Q: The target is a DUF448 domain-containing protein from Actinomycetota: MAALVIRTCIGCRKRACAAQLVRVATVTRGGAMFAVPDVARRLPGRGAWLHSDLSCLALAERRRVFGRALGCIGPIDIGPIQEHYATQHVVTQHG

The starting nanobody, numbered sequentially along its chain, is: EVQLVESGGGVVQPGGSLRLSCVASRIIPKLDYAAWYRQTPGNQRDWLATIVISDRTYYADSVKGRFTVSRDNAKNTVYLQMNSLRPEDTALYYCRDLVNDYWGQGTLVTVSS

This is the structural model for those sequences.
Amino acid sequence: MAALVIRTCIGCRKRACAAQLVRVATVTRGGAMFAVPDVARRLPGRGAWLHSDLSCLALAERRRVFGRALGCIGPIDIGPIQEHYATQHVVTQHG
Amino acid sequence: EVQLVESGGGVVQPGGSLRLSCVASRIIPKLDYAAWYRQTPGNQRDWLATIVISDRTYYADSVKGRFTVSRDNAKNTVYLQMNSLRPEDTALYYCRDLVNDYWGQGTLVTVSS
């Protein structure tokens, strides 16, 4: 019997199955901290979870939650997450 | 109620340039994440470019280097500068508010010799 993993989206704050969420993790490169999408869910450390909907990313950005959610005190570059969401769009508009 | 209005489309020769505008209504106080798409008859809308809150931009490979998206927050407007236009760029071009999922009605670009 597989256990259902529930996580809270840091954008909209609603709970969802982890399988339906993007895991966000941190990496350090050249002394700078980056928030990256952890698609394979292999990155160590404290993760945060977001719906793939850009409204949830925008909420998280406006509320500046990434540092607290990822356990980072210093500045964090969320460019990799922005790129992931900005380039993943196949959108069907249903009216 | 119209939330987004695209303009600037028209007929242009190959190699030419056009600048499209997307003006958001007062219902959308800020275009935090905005994107441009295009559509040819019988096909789904293709993503072209996105501008994010910090003015960072991202492009589809098919338009990278030729198209530039920018924003003027004072006018609540997003632009698509299209250079080196080709006949295959002929399409209906749409602006989209990615946060609220609003679409404009589109502006037609025709590239023909």
């Amino acid at each position: 019997m597989a256990a259902l993993v529930i996580r809270t989206c840091i954008g909209c704050r609603k709970r969802a199955c982890a399988a339906q969420l993007v895991r966000v993790a941190t990496v350090t490169r050249g002394g700078a901290m980056f928030a990256v999408p952890d698609v394979a869910r292999r990155l160590p450390g404290r993760g945060a979870w977001l719906h793939s909907d850009l409204s949830c990313l925008a909420l998280a950005e406006r509320r500046r939650v990434f540092g607290r959610a990822l356990g980072c005190i210093g500045p964090i570059d969320i460019g990799p997450i922005q790129e992931h969401y900005a380039t993943q769009h196949v959108v069907t508009q249903h009216g | 109620e119209v939330q987004l209005v695209e303009s600037g489309g028209g007929v242009v020769q190959p190699g030419g340039s056009l600048r499209l505008s997307c003006v958001a209504s007062r219902i959308i106080p800020k275009l935090d994440y905005a994107a441009w798409y295009r559509q040819t008859p019988g096909n789904q809308r293709d993503w072209l470019a996105t501008i994010v809150i910090s003015d960072r931009t991202y492009y589809a490979d098919s338009v990278k280097g030729r198209f530039t998206v920018s924003r003027d927050n004072a006018k609540n407007t997003v632009y698509l500068q299209m250079n080196s236009l080709r006949p295959e760029d002929t399409a209906l071009y749409y602006c989209r508010d990615l946060v609220n999922d609003y679409w404009g009605q589109g502006t037609l670009v025709t590239v023909s010799s």

A: All the structures and binding effects discussed here are computed by a prediction model, not measured in a laboratory.

Q: The first trial makes K30R+Y58F, in the binder's CDR1 and CDR2 loops. What happens?

A: Predicted binding is improved, and this design becomes the incumbent, on which the next trial builds. Binder Y58 rests against target helix residues E83 and A86. Phenylalanine, lacking the hydroxyl, keeps both and adds target Q82. Binder K30 only grazes target R62, and R30 puts a positive charge close to that positive side chain. The added packing seems the likelier source of the gain, but the trial does not separate the two substitutions.

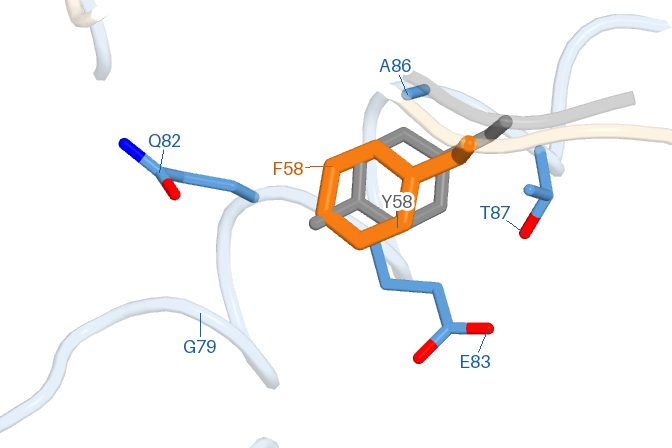
Y58F, with the old side chain gray, the new one orange, and target G79, Q82, E83, A86 and T87 blue. Only one of the repeated predictions is pictured each time, with dashes for its possible hydrogen bonds; the description keeps to bonds found in a majority of the models.

Q: What does T50N do in CDR2?

A: It gives a poorer predicted binder. Threonine sits against target A86 and forms a hydrogen bond to its backbone. Asparagine is also polar, but only brushes target A86 and V90, so it appears to give up both interactions without replacing them.

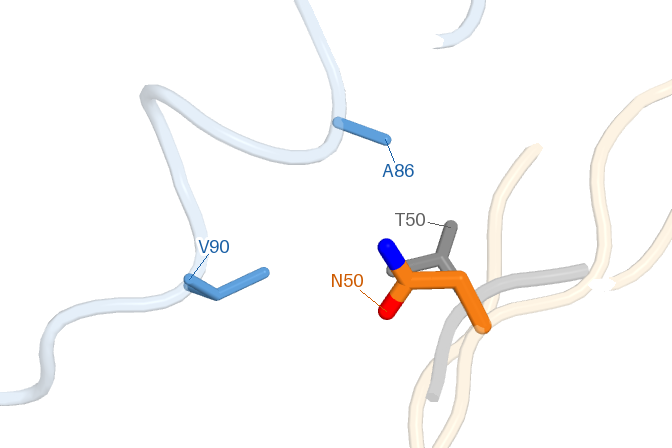
T50N beside target A86 and V90.

Q: And Y33F, in CDR1?

A: Predicted binding is sharply reduced. Binder Y33 lies against target L54, L57 and E61 and hydrogen-bonds to E61. With phenylalanine, the model cannot place the binder reliably, so there are no new contacts to read. Only the hydroxyl is removed, which suggests that its hydrogen bond helps anchor the interface.

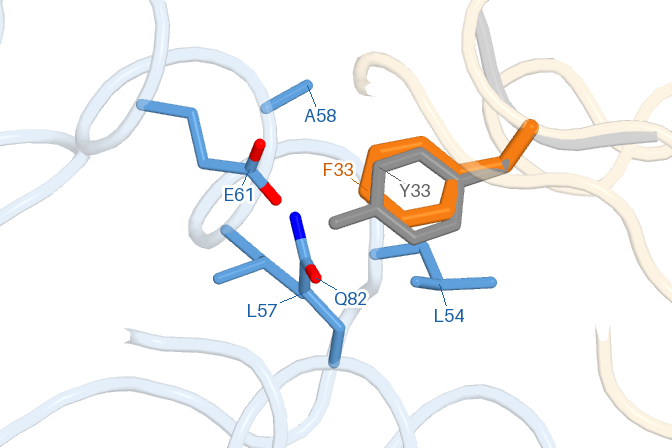
Y33F with target L54, L57, A58, E61 and Q82.

Q: What about Y33R+S54R, which puts arginines in CDR1 and CDR2?

A: That design is far less likely to bind, by the model, and has no dependable pose. Binder S54 makes only glancing contact with target Q82, whereas Y33 supplies ring packing and a hydrogen bond. Exchanging that ring for a flexible, charged chain is a plausible cause, though S54R may contribute.

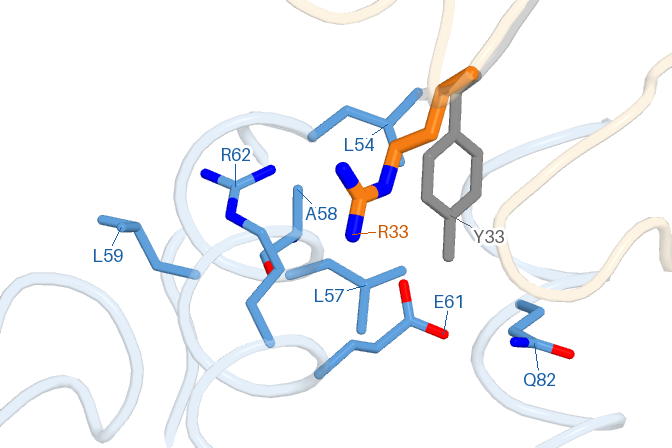
Y33R, overlaid on the earlier design's pose, among target residues including L54, L57, E61 and R62.

Q: How does Y33F+V52I fare?

A: It is expected to reduce affinity greatly. Binder V52, in CDR2, touches target Q82, and isoleucine adds one carbon there, but the placement is too uncertain to show where it goes. Y33F alone already causes a large predicted loss, and V52I does not rescue it.

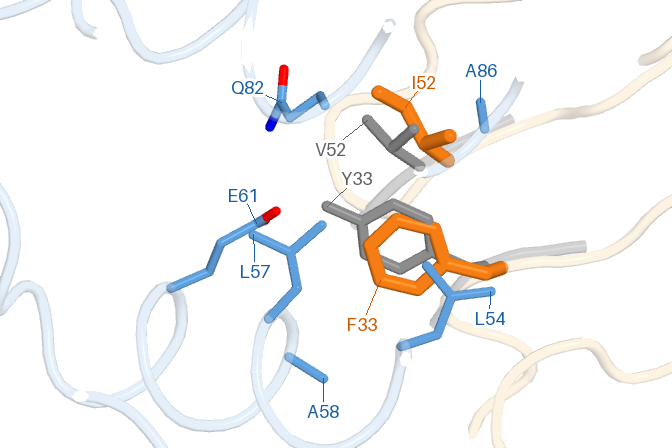
Y33F+V52I near target L54, L57, A58, E61, Q82 and A86.

Q: Next is I53L+F58Y, both in CDR2. What is the result?

A: Predicted binding is reduced. Binder I53 contacts target A58 and E61, while leucine, branching farther from the backbone, meets E61 and R62. The restored Y58 loses its packing with target Q82 but hydrogen-bonds to the backbone of target G79, and binder Y37 gains a bond to the backbone of target H89. The altered packing may outweigh these new bonds, although neither substitution can be singled out.

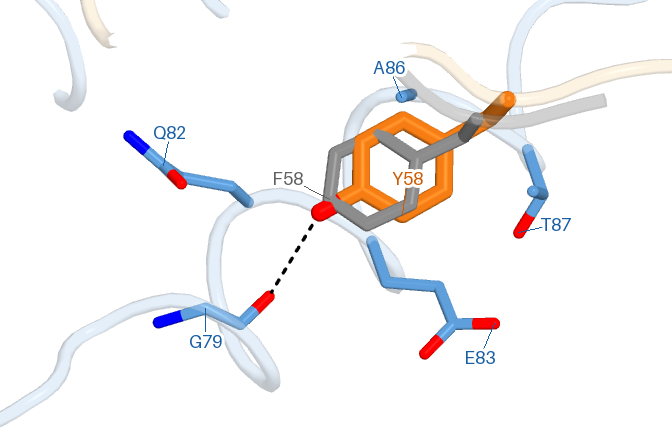
F58Y alongside target G79, Q82, E83, A86 and T87.

Q: What happens with T50F?

A: This is a much better predicted binder, and it becomes the incumbent, carrying K30R+T50F+Y58F. Phenylalanine gives up threonine's hydrogen bond to the backbone of target A86, but still lies against that residue and also reaches target L54 and Y85. The ring probably covers a hydrophobic patch that threonine and asparagine are too small and polar to fill.

The binder also settles into a different position. Its Y33 leaves target L54, meets A58 and gains a hydrogen bond to Q82, while its framework residue W47 takes up contact with target L54. Binder I53 loses target A58, and binder R30 no longer sits near the like charge of target R62. The benefit may come from this whole rearrangement.

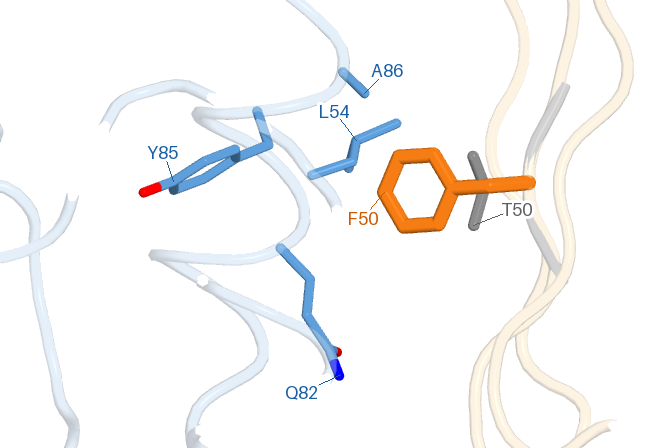
T50F, with the old binder overlaid on the new pose, beside target L54, Q82, Y85 and A86.

Q: From that incumbent, what does R56Y+F58Y do in CDR2?

A: It greatly reduces predicted binding. Binder R56 forms a salt bridge with target E83, which neutral tyrosine cannot make, and Y56 only skims target Q82. Of the three target residues that binder F58 touches, Y58 keeps just E83. The binder moves, breaking the bond from its Y33 to target Q82 and taking its W47 off target L54 and A86. Losing the charge pair may be what lets it slip.

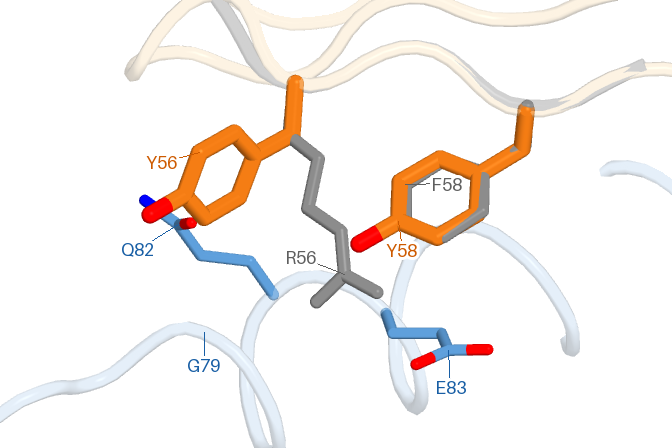
R56Y+F58Y, with the old binder overlaid on the new pose, near target G79, Q82 and E83.

Q: And R56Q+V99A, spanning CDR2 and CDR3?

A: By the model, binding is much less likely, and no reliable pose emerges. Glutamine lacks the charge that pairs binder R56 with target E83, and alanine trims the side chain that binder V99 sets against target R62. Either loss could matter.

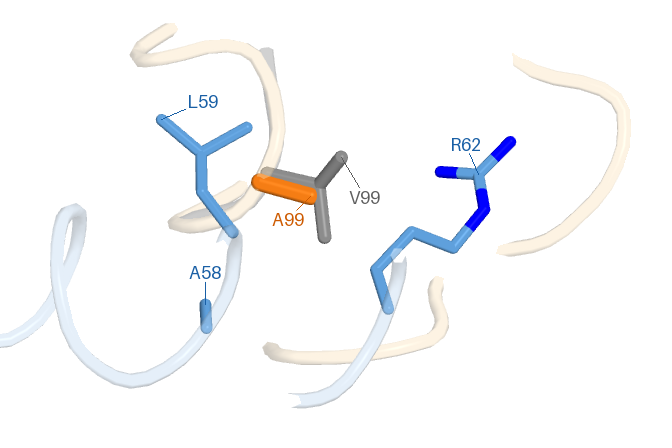
V99A, overlaid on the earlier design's pose, with target A58, L59 and R62.

Q: What does Y33F do now that the binder has F50?

A: Predicted binding is again reduced, though less severely than before. Tyrosine here hydrogen-bonds to both target E61 and Q82. Phenylalanine can do neither, and its ring exchanges target L57 for R62 while keeping A58 and E61. Binder V52 and I53 also lose their respective contacts with target Q82 and E61. The hydroxyl thus seems useful in both backgrounds.

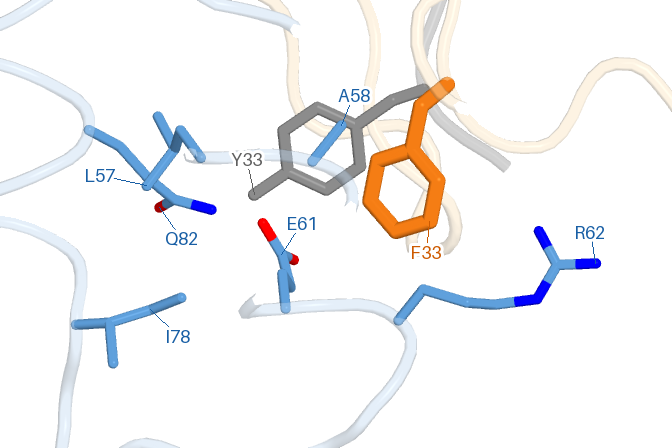
Y33F amid target L57, A58, E61, R62, I78 and Q82.

Q: How about I53R on its own?

A: The result is a poorer predicted binder. Isoleucine leans on target E61, and although arginine could in principle pair with that acid, it finds no stable partner. Binder Y33 also loses both hydrogen bonds and its contact with target L57. A compact side chain at binder position 53 may help keep the tyrosine seated.

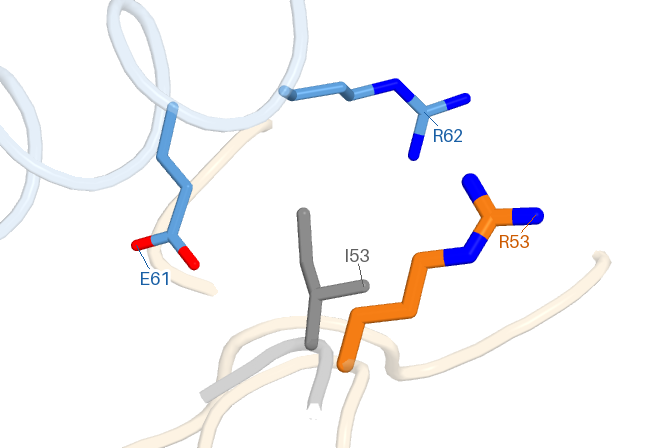
I53R next to target E61 and R62.

Q: What comes of V99W in CDR3?

A: A large drop in affinity is expected. Tryptophan keeps valine's contact with target R62 and adds target A58. However, binder D32 loses its salt bridge to that same arginine, and binder Y33 comes away from target L57. The bulky ring seems to gain its contact by disturbing more valuable ones.

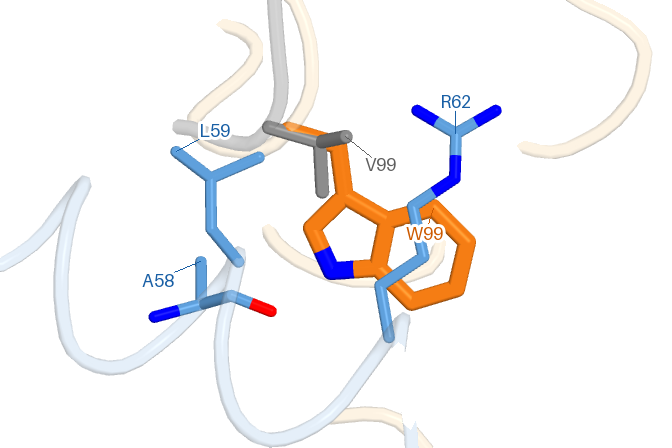
V99W with target A58, L59 and R62.

Q: What about Y59F+D101I, in CDR2 and CDR3?

A: The model makes this design less likely to bind. Binder position 59 hardly reaches target A86 with either ring, and position 101 trades a faint contact with target Q93 for one with target S55. These marginal contacts do not explain the loss.

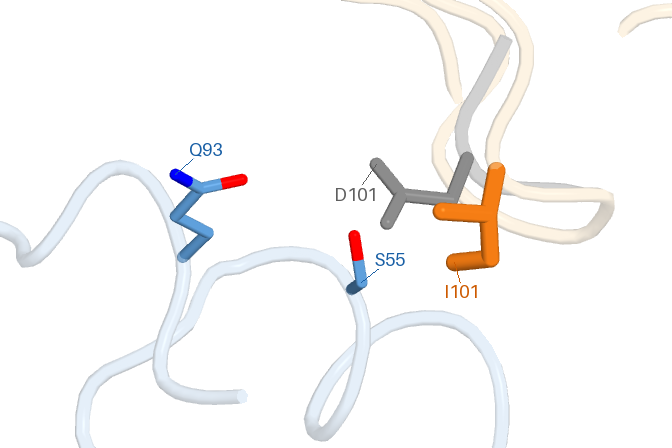
D101I near target S55 and Q93.

Q: How does R56N+F58M compare with the incumbent?

A: It is a far poorer predicted binder. Asparagine loses the salt bridge to target E83 and only brushes G79 and Q82. Flexible methionine replaces the ring's packing with light touches on target E83 and T87. As with R56Y+F58Y, the binder shifts, its Y33 loses the bond to target Q82, and its R30 again approaches target R62. Charge and ring together may hold CDR2 against this helix.

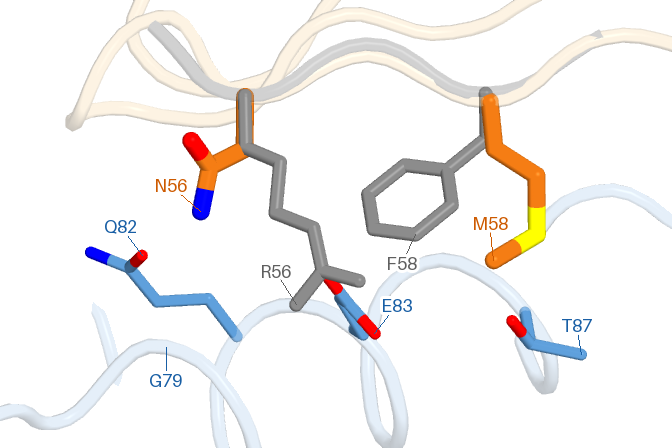
R56N+F58M, with the old binder overlaid on the new pose, beside target G79, Q82, E83 and T87.

Q: And F58Y alone?

A: Predicted binding is essentially unchanged, so the incumbent keeps F58. Tyrosine preserves the packing on target Q82, E83 and A86 and adds a hydrogen bond to Q82, while binder R56 switches its salt bridge from target E83 to D77. Either ring evidently fits here. That points to R56Y, alone or in combination, as the source of the large predicted loss with R56Y+F58Y.

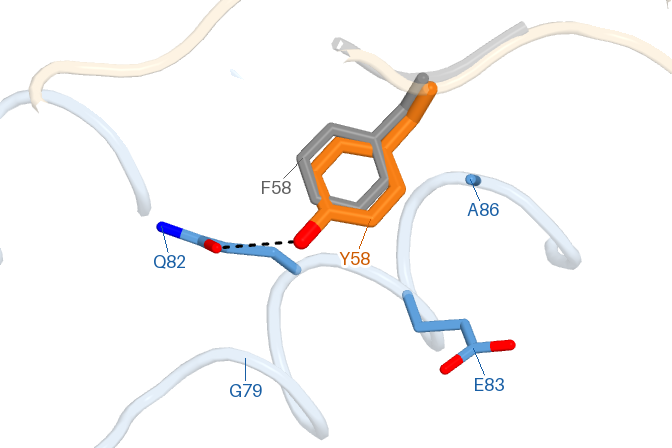
F58Y with target G79, Q82, E83 and A86.

Q: What is the effect of R96N+L98H in CDR3?

A: Predicted binding falls steeply, and the model cannot settle on a placement. In the incumbent, binder R96 forms a salt bridge with target D53, and binder L98 rests on target L54 and S55. The substitutions remove the charge and put a polar ring in place of leucine. Both plausibly hurt, but their shares are unknown.

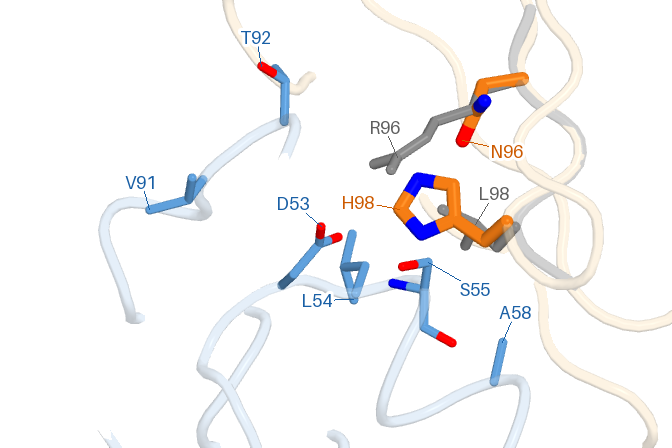
R96N+L98H, overlaid on the earlier design's pose, near target residues including D53, L54 and S55.

Q: What does D32K+I53G do, across CDR1 and CDR2?

A: It is expected to reduce affinity by a wide margin. Lysine reverses the charge that pairs binder D32 with target R62, and only grazes target E61 and R62. Glycine removes the side chain that rests on target E61. The binder repositions, its W47 leaving target L54 and A86 for V90. Lost charge pairing and lost packing could each contribute.

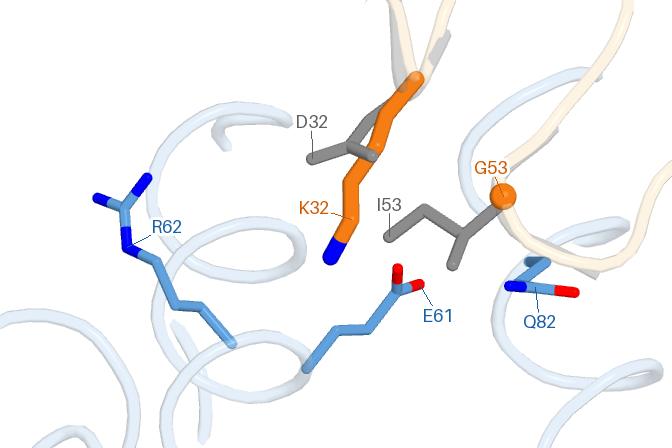
D32K+I53G, with the old binder overlaid on the new pose, beside target E61, R62 and Q82.

Q: Which design is best overall?

A: The one carrying K30R+T50F+Y58F. It is a much better predicted binder than the start, with a confidently modelled interface. Only T50F is shown to improve the prediction as a single substitution.

Its sequence is: EVQLVESGGGVVQPGGSLRLSCVASRIIPRLDYAAWYRQTPGNQRDWLAFIVISDRTFYADSVKGRFTVSRDNAKNTVYLQMNSLRPEDTALYYCRDLVNDYWGQGTLVTVSS

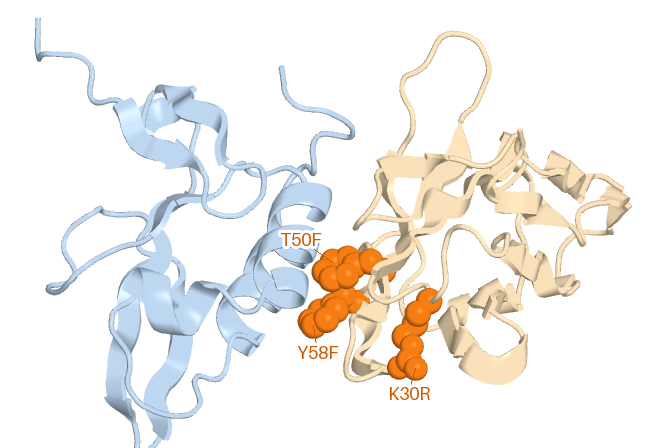
The final complex, with the target pale blue, the binder pale orange, and the side chains from K30R+T50F+Y58F as orange spheres.

Q: What does this target want from a binder?

A: The predictions favor an aromatic core. Phenylalanine at binder position 50 covers target L54, Y85 and A86, with binder W47 and L98 sharing that patch. Position 33 prefers tyrosine, whose hydroxyl can bond to target E61 and Q82. Position 58 accepts phenylalanine or tyrosine against target Q82, E83 and A86.

Around the core, they favor complementary charges: binder D32 with target R62, binder R56 with target E83 or D77, and binder R96 with target D53. Each of these binder residues is replaced only alongside another, so its individual worth is inferred. Modest hydrophobic side chains suit the binder's I53, against target E61, and its V99, against target R62.

By the model, the things to avoid are removing the binder's Y33 hydroxyl, placing asparagine at 50, arginine at 53 or tryptophan at 99, and neutralizing or reversing the paired charges. An added contact is not expected to help much if it unseats the ones already holding the interface.